The surface that this binder covered was made almost entirely of loops. One stretch set cysteines beside a methionine and an isoleucine, with a histidine and an arginine close by. Another offered an arginine, a leucine and a threonine, and the patch also took in some acidic side chains. It belonged to our target, a bacterial 2Fe-2S iron-sulfur cluster-binding protein.

The target's sequence was: MNADLANQTLGGKVQFEKSGLEASSEGDASLLEIAEASGLTPRHGCRMGICHQCSCRKTSGTVMNRLTGNTSGPGDESIQLCISIPHGPVAIDV

The starting design, a helical minibinder of 63 residues, was: SSPEDDRLERDFRVALRIARELVEENGRGSELARRIFRLMVRTFGRVERVRGGIEEFRRMIES

In silico complex, binder last:
Amino acid sequence: MNADLANQTLGGKVQFEKSGLEASSEGDASLLEIAEASGLTPRHGCRMGICHQCSCRKTSGTVMNRLTGNTSGPGDESIQLCISIPHGPVAIDV
Amino acid sequence: SSPEDDRLERDFRVALRIARELVEENGRGSELARRIFRLMVRTFGRVERVRGGIEEFRRMIES
């Protein structure tokens, strides 16, 4: 398994559904970092997924979990903004 | 310092405290401790002012 393959498709268009904002990332920035760059201030704490204060709802799209390396499914689920990296287009309830 | 680095430094203090607690509960040599360390470096490693704390955590989990 090659880390380059995991990084080749990271990033994507991010729809922030509650705020109505849209952003784009071409790197391995987390959803929290992308939201902050867009001027949003989501709740968070440790930025490492260990305090669980950055949980939100992903309504569609795929994210990679920075702590585990695992990729989410493409649908509606709870995720942690601070360790979730867009893997293609995503929509989140922020 | 940059505003981004200031935010990261504040959050690091929270992260380090919780990380130490988790490691004490789960074992210093545990796989969880190693994963926490790798994420700590990835998340905060660019911020020079916290690198000493990161190194202290590394020594804690490897001792």
């Amino acid at each position: 398994m090659n880390a380059d393959l995991a990084n080749q498709t990271l990033g994507g268009k991010v729809q922030f559904e509650k705020s109505g904002l849209e952003a784009s990332s071409e790197g391995d920035a987390s959803l929290l970092e992308i939201a902050e760059a867009s001027g949003l201030t989501p709740r968070h704490g440790c930025r490492m997924g260990i305090c669980h204060q950055c949980s939100c709802r992903k309504t569609s799209g795929t994210v990679m979990n920075r702590l585990t390396g695992n990729t989410s499914g493409p649908g509606d689920e709870s995720i942690q903004l601070c360790i979730s990296i867009p893997h293609g287009p995503v929509a989140i309830d922020v | 310092s940059s505003p981004e680095d200031d935010r990261l430094e504040r959050d690091f203090r929270v992260a380090l405290r919780i990380a130490r607690e988790l490691v004490e509960e789960n074992g210093r040599g545990s796989e969880l401790a190693r994963r926490i360390f790798r994420l700590m470096v990835r998340t905060f490693g660019r911020v020079e002012r916290v690198r000493g704390g990161i190194e202290e955590f590394r020594r804690m989990i490897e001792s």

Every structure and every effect on binding here was computed rather than measured, so take them as a model's presumably reasonable guesses. Each new design was made from the best one so far, which I'll call the incumbent, and was compared with it. At the outset, the incumbent could not be placed on the target with any confidence.

With A15P, in its first helix, the binder was predicted to grip the target worse. Neither version had a dependable position on the target, so there were no contacts to compare. Proline lacks the backbone amide hydrogen that a helix relies on, and it may simply have disturbed the fold. Ala15 stayed.

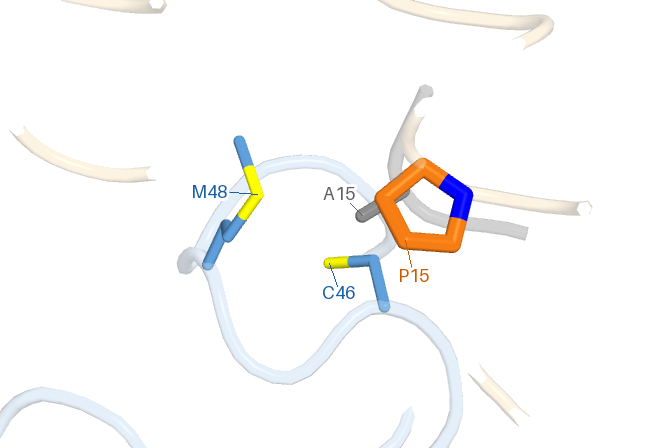
A15P is shown near target Cys46 and Met48, with the old side chain in gray, the new one in orange and the target's residues in blue. Only one of the repeated predictions is pictured each time, with dashes for its possible hydrogen bonds; the text follows the consensus of the predictions, so the two can differ.

It seemed that D11E, also in the first helix, left the predicted affinity lower. This replacement kept the negative charge and moved it one methylene farther from the backbone. The binder's placement was uncertain both before and after, so contacts could not explain the difference, and Asp11 was retained.

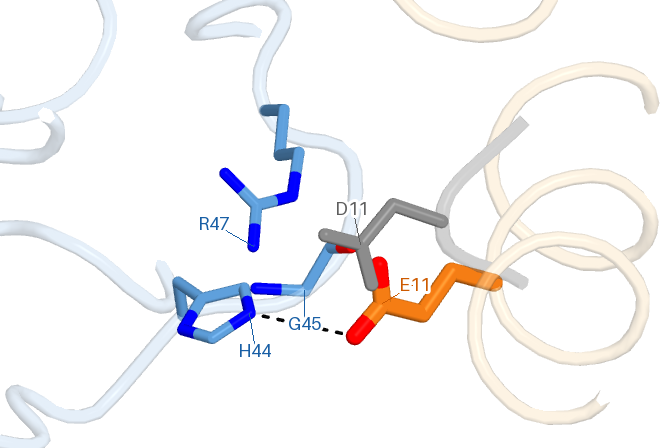
D11E is shown with target His44, Gly45 and Arg47.

Under I36L, in the second helix, interaction with the target was predicted to be favoured. The binder now took up a well-defined position, with its Leu36 resting against target Met48, Ile50 and Leu67, a nonpolar group drawn from separate loop segments. Leucine has the same atoms as isoleucine but branches one carbon farther out, and it is more comfortable in a helix. Either its shape or that preference may have helped. This design became the incumbent.

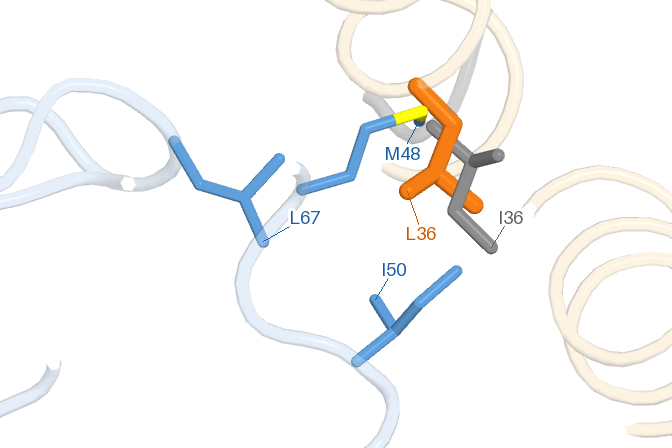
I36L appears beside target Met48, Ile50 and Leu67.

The modelled grip of the R35E variant loosened. In the incumbent, Arg35 of the second helix lay against target Leu67 and hydrogen bonded to the backbone of target Thr68. With glutamate there, the complex was no longer predicted reliably. Glutamate is shorter, oppositely charged and unable to donate that hydrogen bond, and any of these differences could have mattered. Arg35 stayed.

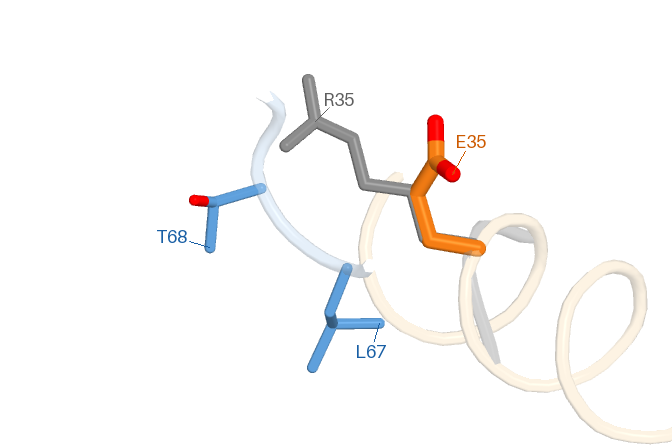
R35E is drawn with target Leu67 and Thr68.

With V14L, back in the first helix, the binder was expected to hold the target better. Valine had reached only target Cys46, whereas leucine also met Gly45 and Cys51. Glycine leaves its backbone open to approach, and cysteine is small and fairly nonpolar, so a longer hydrocarbon side chain plausibly settled more fully onto this loop. Binder Leu36 lost touch with target Leu67, but the design still took over as the incumbent, carrying both leucines.

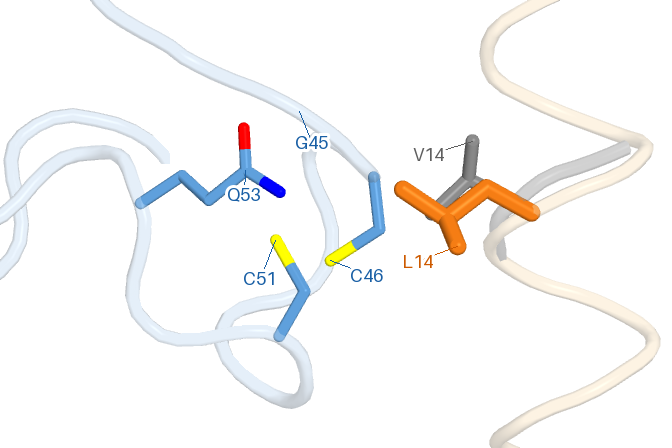
V14L is shown against target Gly45, Cys46, Cys51 and Gln53.

L39A, in the second helix, appeared to leave the computed affinity far lower. Leu39 had spanned target Met48, Arg66 and Leu67, and alanine reached only Met48. Elsewhere, binder Leu14 came away from target Cys51, and binder Arg35 lost its hydrogen bond to the Thr68 backbone. My reading is that the larger side chain bridged the target's loops and helped seat its neighbours too. The replacement was dropped.

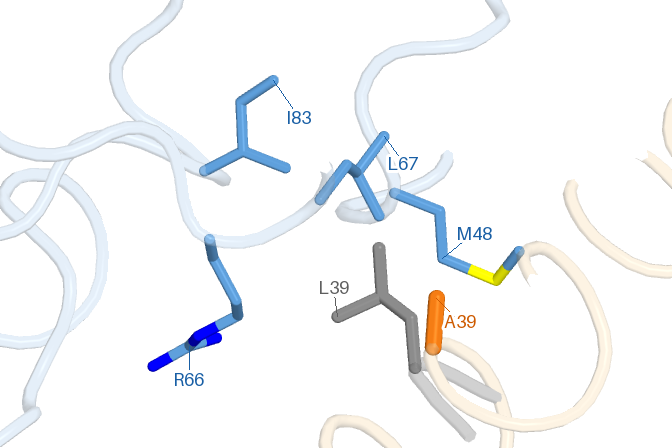
L39A is shown with target Met48, Arg66, Leu67 and Ile83.

Under L39Q, the modelled interaction was disfavoured. Glutamine kept the contact with target Met48 and made a hydrogen bond to the backbone of Arg47, but it gave up Arg66 and Leu67. Binder Ala15 also parted from target Met48. The new hydrogen bond apparently did not repay the lost packing, perhaps because an amide must shed water to enter an interface. The incumbent stood.

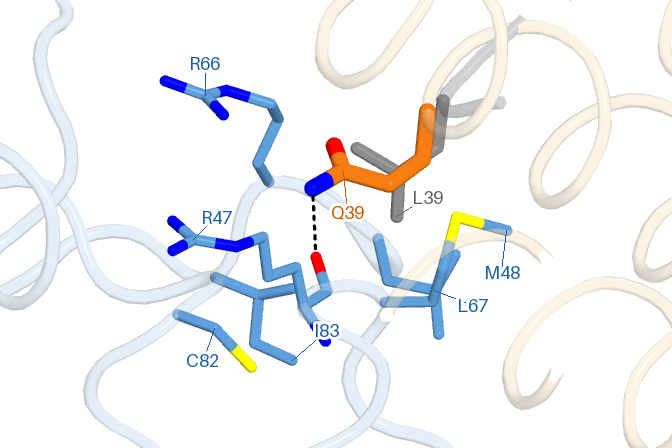
L39Q appears among target Arg47, Met48, Arg66 and Leu67.

The predicted grip of the M40L variant slackened. At this second-helix position, both methionine and leucine touched target Met48, so the contacts did not explain the result. An unbranched, flexible methionine may have fitted its partner more closely, but that is conjecture. Met40 was kept.

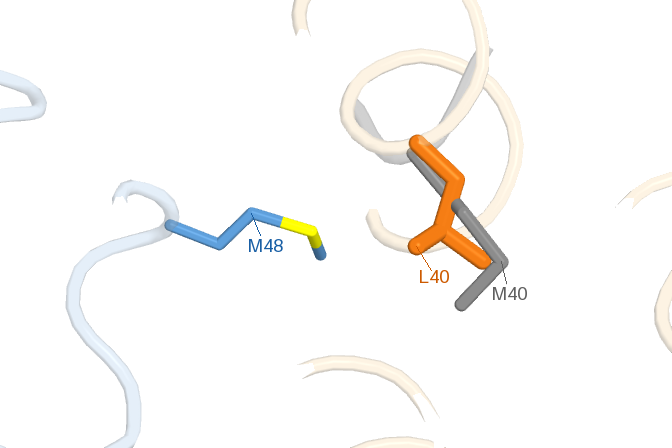
M40L is drawn next to target Met48.

With A19F, in the first helix, the binder was predicted to grip far worse. Ala19 had only grazed target Ile50, and with phenylalanine the binder had no reliable placement at all. A light contact need not mean that there is room to spare. The ring may have crowded the target or the binder's own helices, and the incumbent kept its alanine.

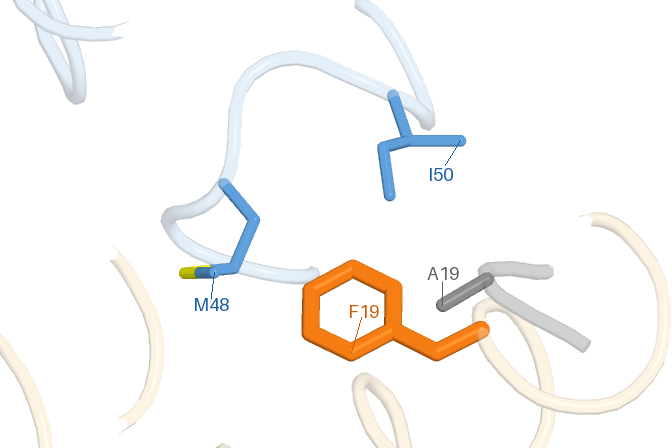
A19F is shown near target Met48 and Ile50.

It seemed that L39N lowered the expected affinity. Asparagine still lay against target Met48 and Arg66, but it missed Leu67. Binder Leu36 regained its own contact with Leu67, while binder Asp11 lost target Gly45. Asparagine is roughly leucine's shape with a polar end, so this result, like the glutamine one, suggested that the site preferred hydrocarbon. The incumbent was unchanged.

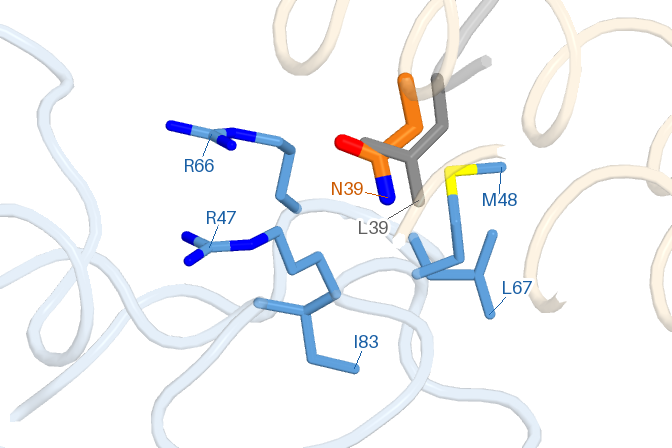
L39N is shown among target Arg47, Met48, Arg66 and Leu67.

Under L39I, the computed interaction was favoured. Isoleucine touched target Met48, Arg66 and Leu67, just as leucine had, so the partners alone did not account for the gain. Branching nearer the backbone may have presented the same nonpolar bulk in a better-fitting shape. Ile39 joined Leu14 and Leu36 in the new incumbent.

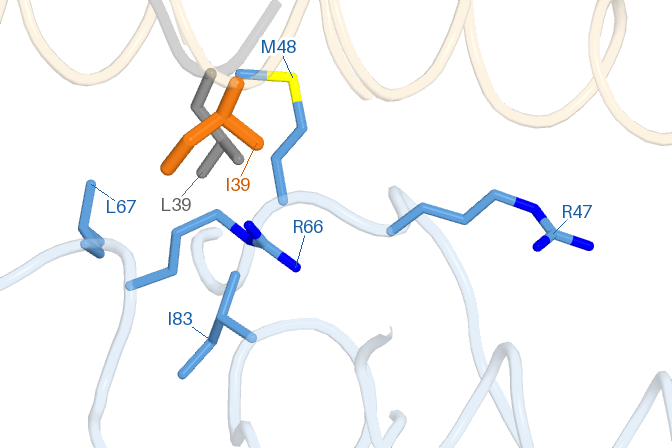
L39I appears with target Arg47, Met48, Arg66 and Leu67.

The grip of the L14T variant loosened in the prediction. Leu14 had covered target Gly45, Cys46 and Cys51, and threonine fell back to Cys46 alone. That was the footprint of the original valine, which threonine resembles in shape, so reach seemed to matter here. Leu14 stayed.

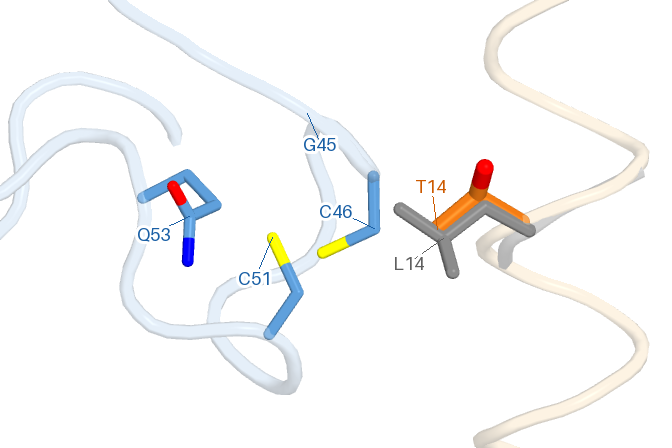
L14T is drawn against target Gly45, Cys46, Cys51 and Gln53.

With L14E, the binder was modelled as holding the target less well. Glutamate kept none of leucine's contacts and found no lasting partner of its own. Length was evidently not enough, and a carboxylate probably preferred water to this weakly polar stretch of loop. The design was set aside.

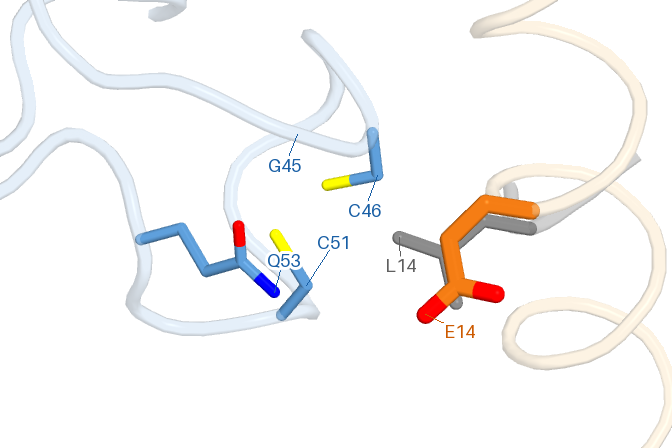
L14E is shown beside target Gly45, Cys46, Cys51 and Gln53.

I18H, one turn along the first helix, appeared to leave the predicted affinity lower. Ile18 had rested on target Ile50 and Cys51, and histidine kept only Ile50. Binder Leu14 also lost Cys51, and binder Asp11 lost target Gly45. A flat, polar ring presumably matched this nonpolar spot less well than an aliphatic chain did, and the incumbent remained.

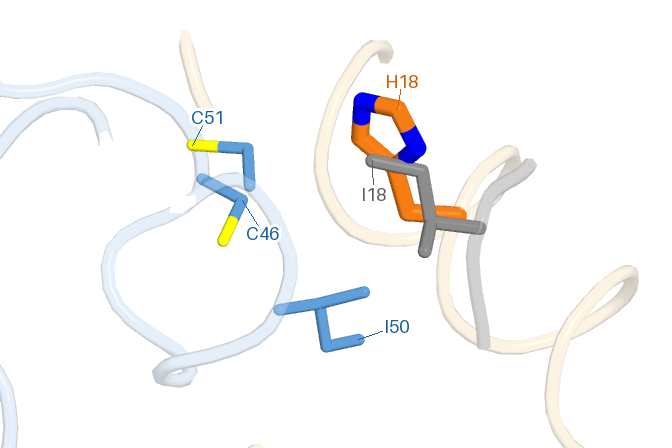
I18H appears near target Cys46, Ile50 and Cys51.

Under I18L, T43N and G52A together, interaction with the target was predicted to be favoured. Leu18 kept isoleucine's contacts with target Ile50 and Cys51. In the second helix, Thr43 had leaned on target Arg47, whereas Asn43 hydrogen bonded to that residue's backbone. Position 52, in the third helix, had no persistent contact with the target either way, although alanine generally steadies a helix better than glycine does.

Because the replacements came together, I can't credit any one of them. Binder Asp11 again lost target Gly45, and binder Leu14 again lost Cys51, which suggested that those losses alone had not decided the histidine result. All three replacements passed into the new incumbent.

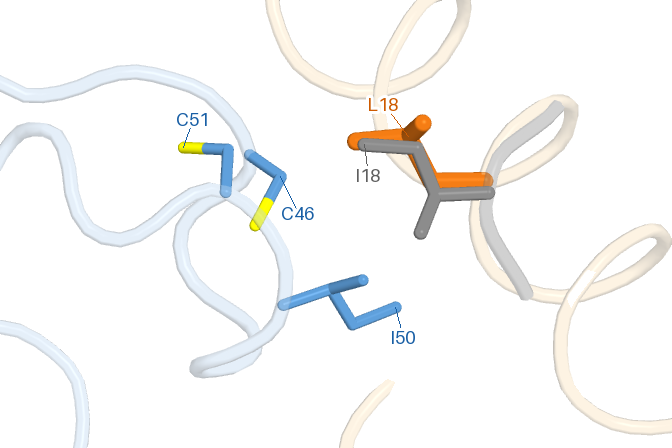
I18L is shown with target Cys46, Ile50 and Cys51.

The modelled grip of the I39V variant neither tightened nor loosened appreciably. Valine, one carbon smaller, still met target Met48, Arg66 and Leu67, though binder Ala15 lost Met48 and binder Leu32 lost Leu67. A smaller branched hydrocarbon seemed sufficient as long as it spanned the same partners. With no clear gain, Ile39 stayed.

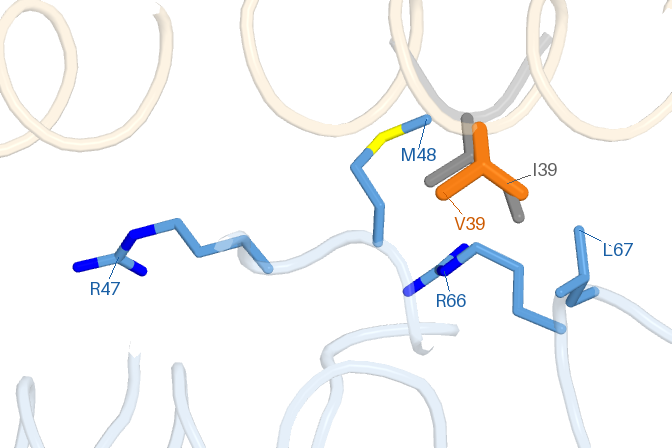
I39V is drawn among target Arg47, Met48, Arg66 and Leu67.

With I39E, the binder was expected to grip the target far worse. Glutamate stayed against target Met48 and Arg66 and even formed a salt bridge with Arg66. However, it lost target Leu67, and so did binder Leu32 and Leu36. The ion pair probably could not make up for putting a charge in a nonpolar cluster and disturbing the packing around it. The incumbent held its place.

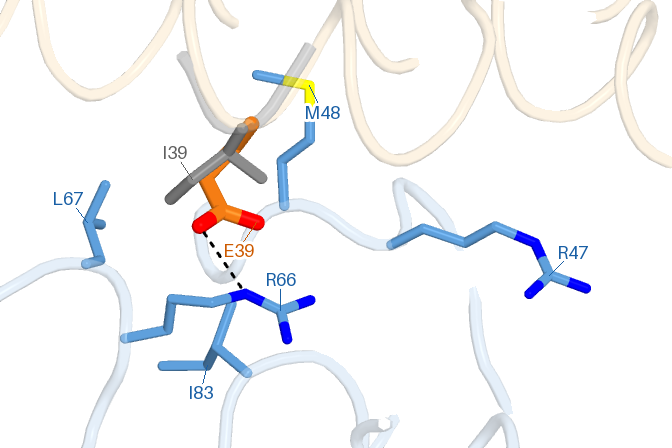
I39E appears beside target Arg47, Met48, Arg66 and Leu67.

It seemed that D11V, L18E and L36I together left the computed affinity far lower. In the incumbent, Asp11 hydrogen bonded to target His44 and lay against Arg47, with which it formed a salt bridge. Binder Leu18 covered target Ile50 and Cys51, and binder Leu36 met Met48, Ile50 and Leu67. The variant could not be positioned with confidence. It had removed a charged partner, put a charge on a nonpolar patch and reversed an earlier favourable replacement, and their shares of the loss could not be separated. None was carried forward.

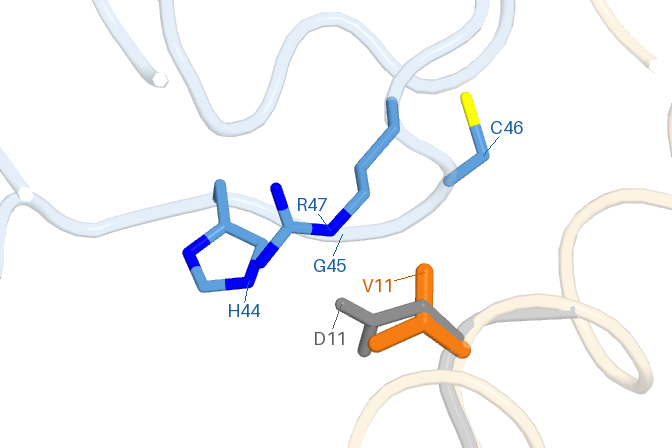
D11V is shown with target His44, Gly45, Cys46 and Arg47, with the variant laid onto the earlier design's pose.

The best design overall was therefore the incumbent carrying V14L, I18L, I36L, L39I, T43N and G52A. It was predicted to bind far better than the starting design, and its interface was modelled with confidence.

Its sequence was: SSPEDDRLERDFRLALRLARELVEENGRGSELARRLFRIMVRNFGRVERVRAGIEEFRRMIES

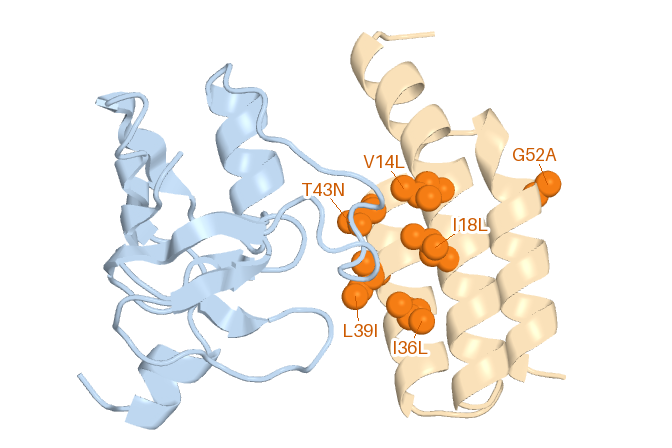
The whole final complex is shown with the target in pale blue, the binder in pale orange and the side chains that differ from the start as orange spheres.

So what did this target want from a binder? The predictions favoured a nonpolar face, built from the first two helices, over target Met48, Ile50, Leu67 and the nearby cysteines. On the binder, that meant leucine over isoleucine at 36, methionine over leucine at 40, and a branched hydrocarbon at 39, where isoleucine beat leucine and valine did about as well as isoleucine. It also meant leucine's reach at 14, an aliphatic side chain at 18, and alanines left in place at 15 and 19. Binder Leu8, Leu22, Leu32 and Phe44 added further packing, though they were never varied.

Around that face, the favoured design placed polar partners. Binder Asp11 engaged target His44 and Arg47, binder Arg35 and Asn43 hydrogen bonded to loop backbone, and binder Arg42 paired with target Asp28 and Glu33. Of these, Asn43 was never tested alone, and Arg42 was never changed.

The predictions went against proline at 15, a bulky ring at 19, and glutamate at 11 or 35. Most consistently, they went against polar or charged side chains at 14, 18 and 39, and they strongly disfavoured trimming 39 to alanine. At that position, they preferred hydrocarbon reaching from target Met48 to Leu67, even when the alternative offered a new hydrogen bond or a salt bridge.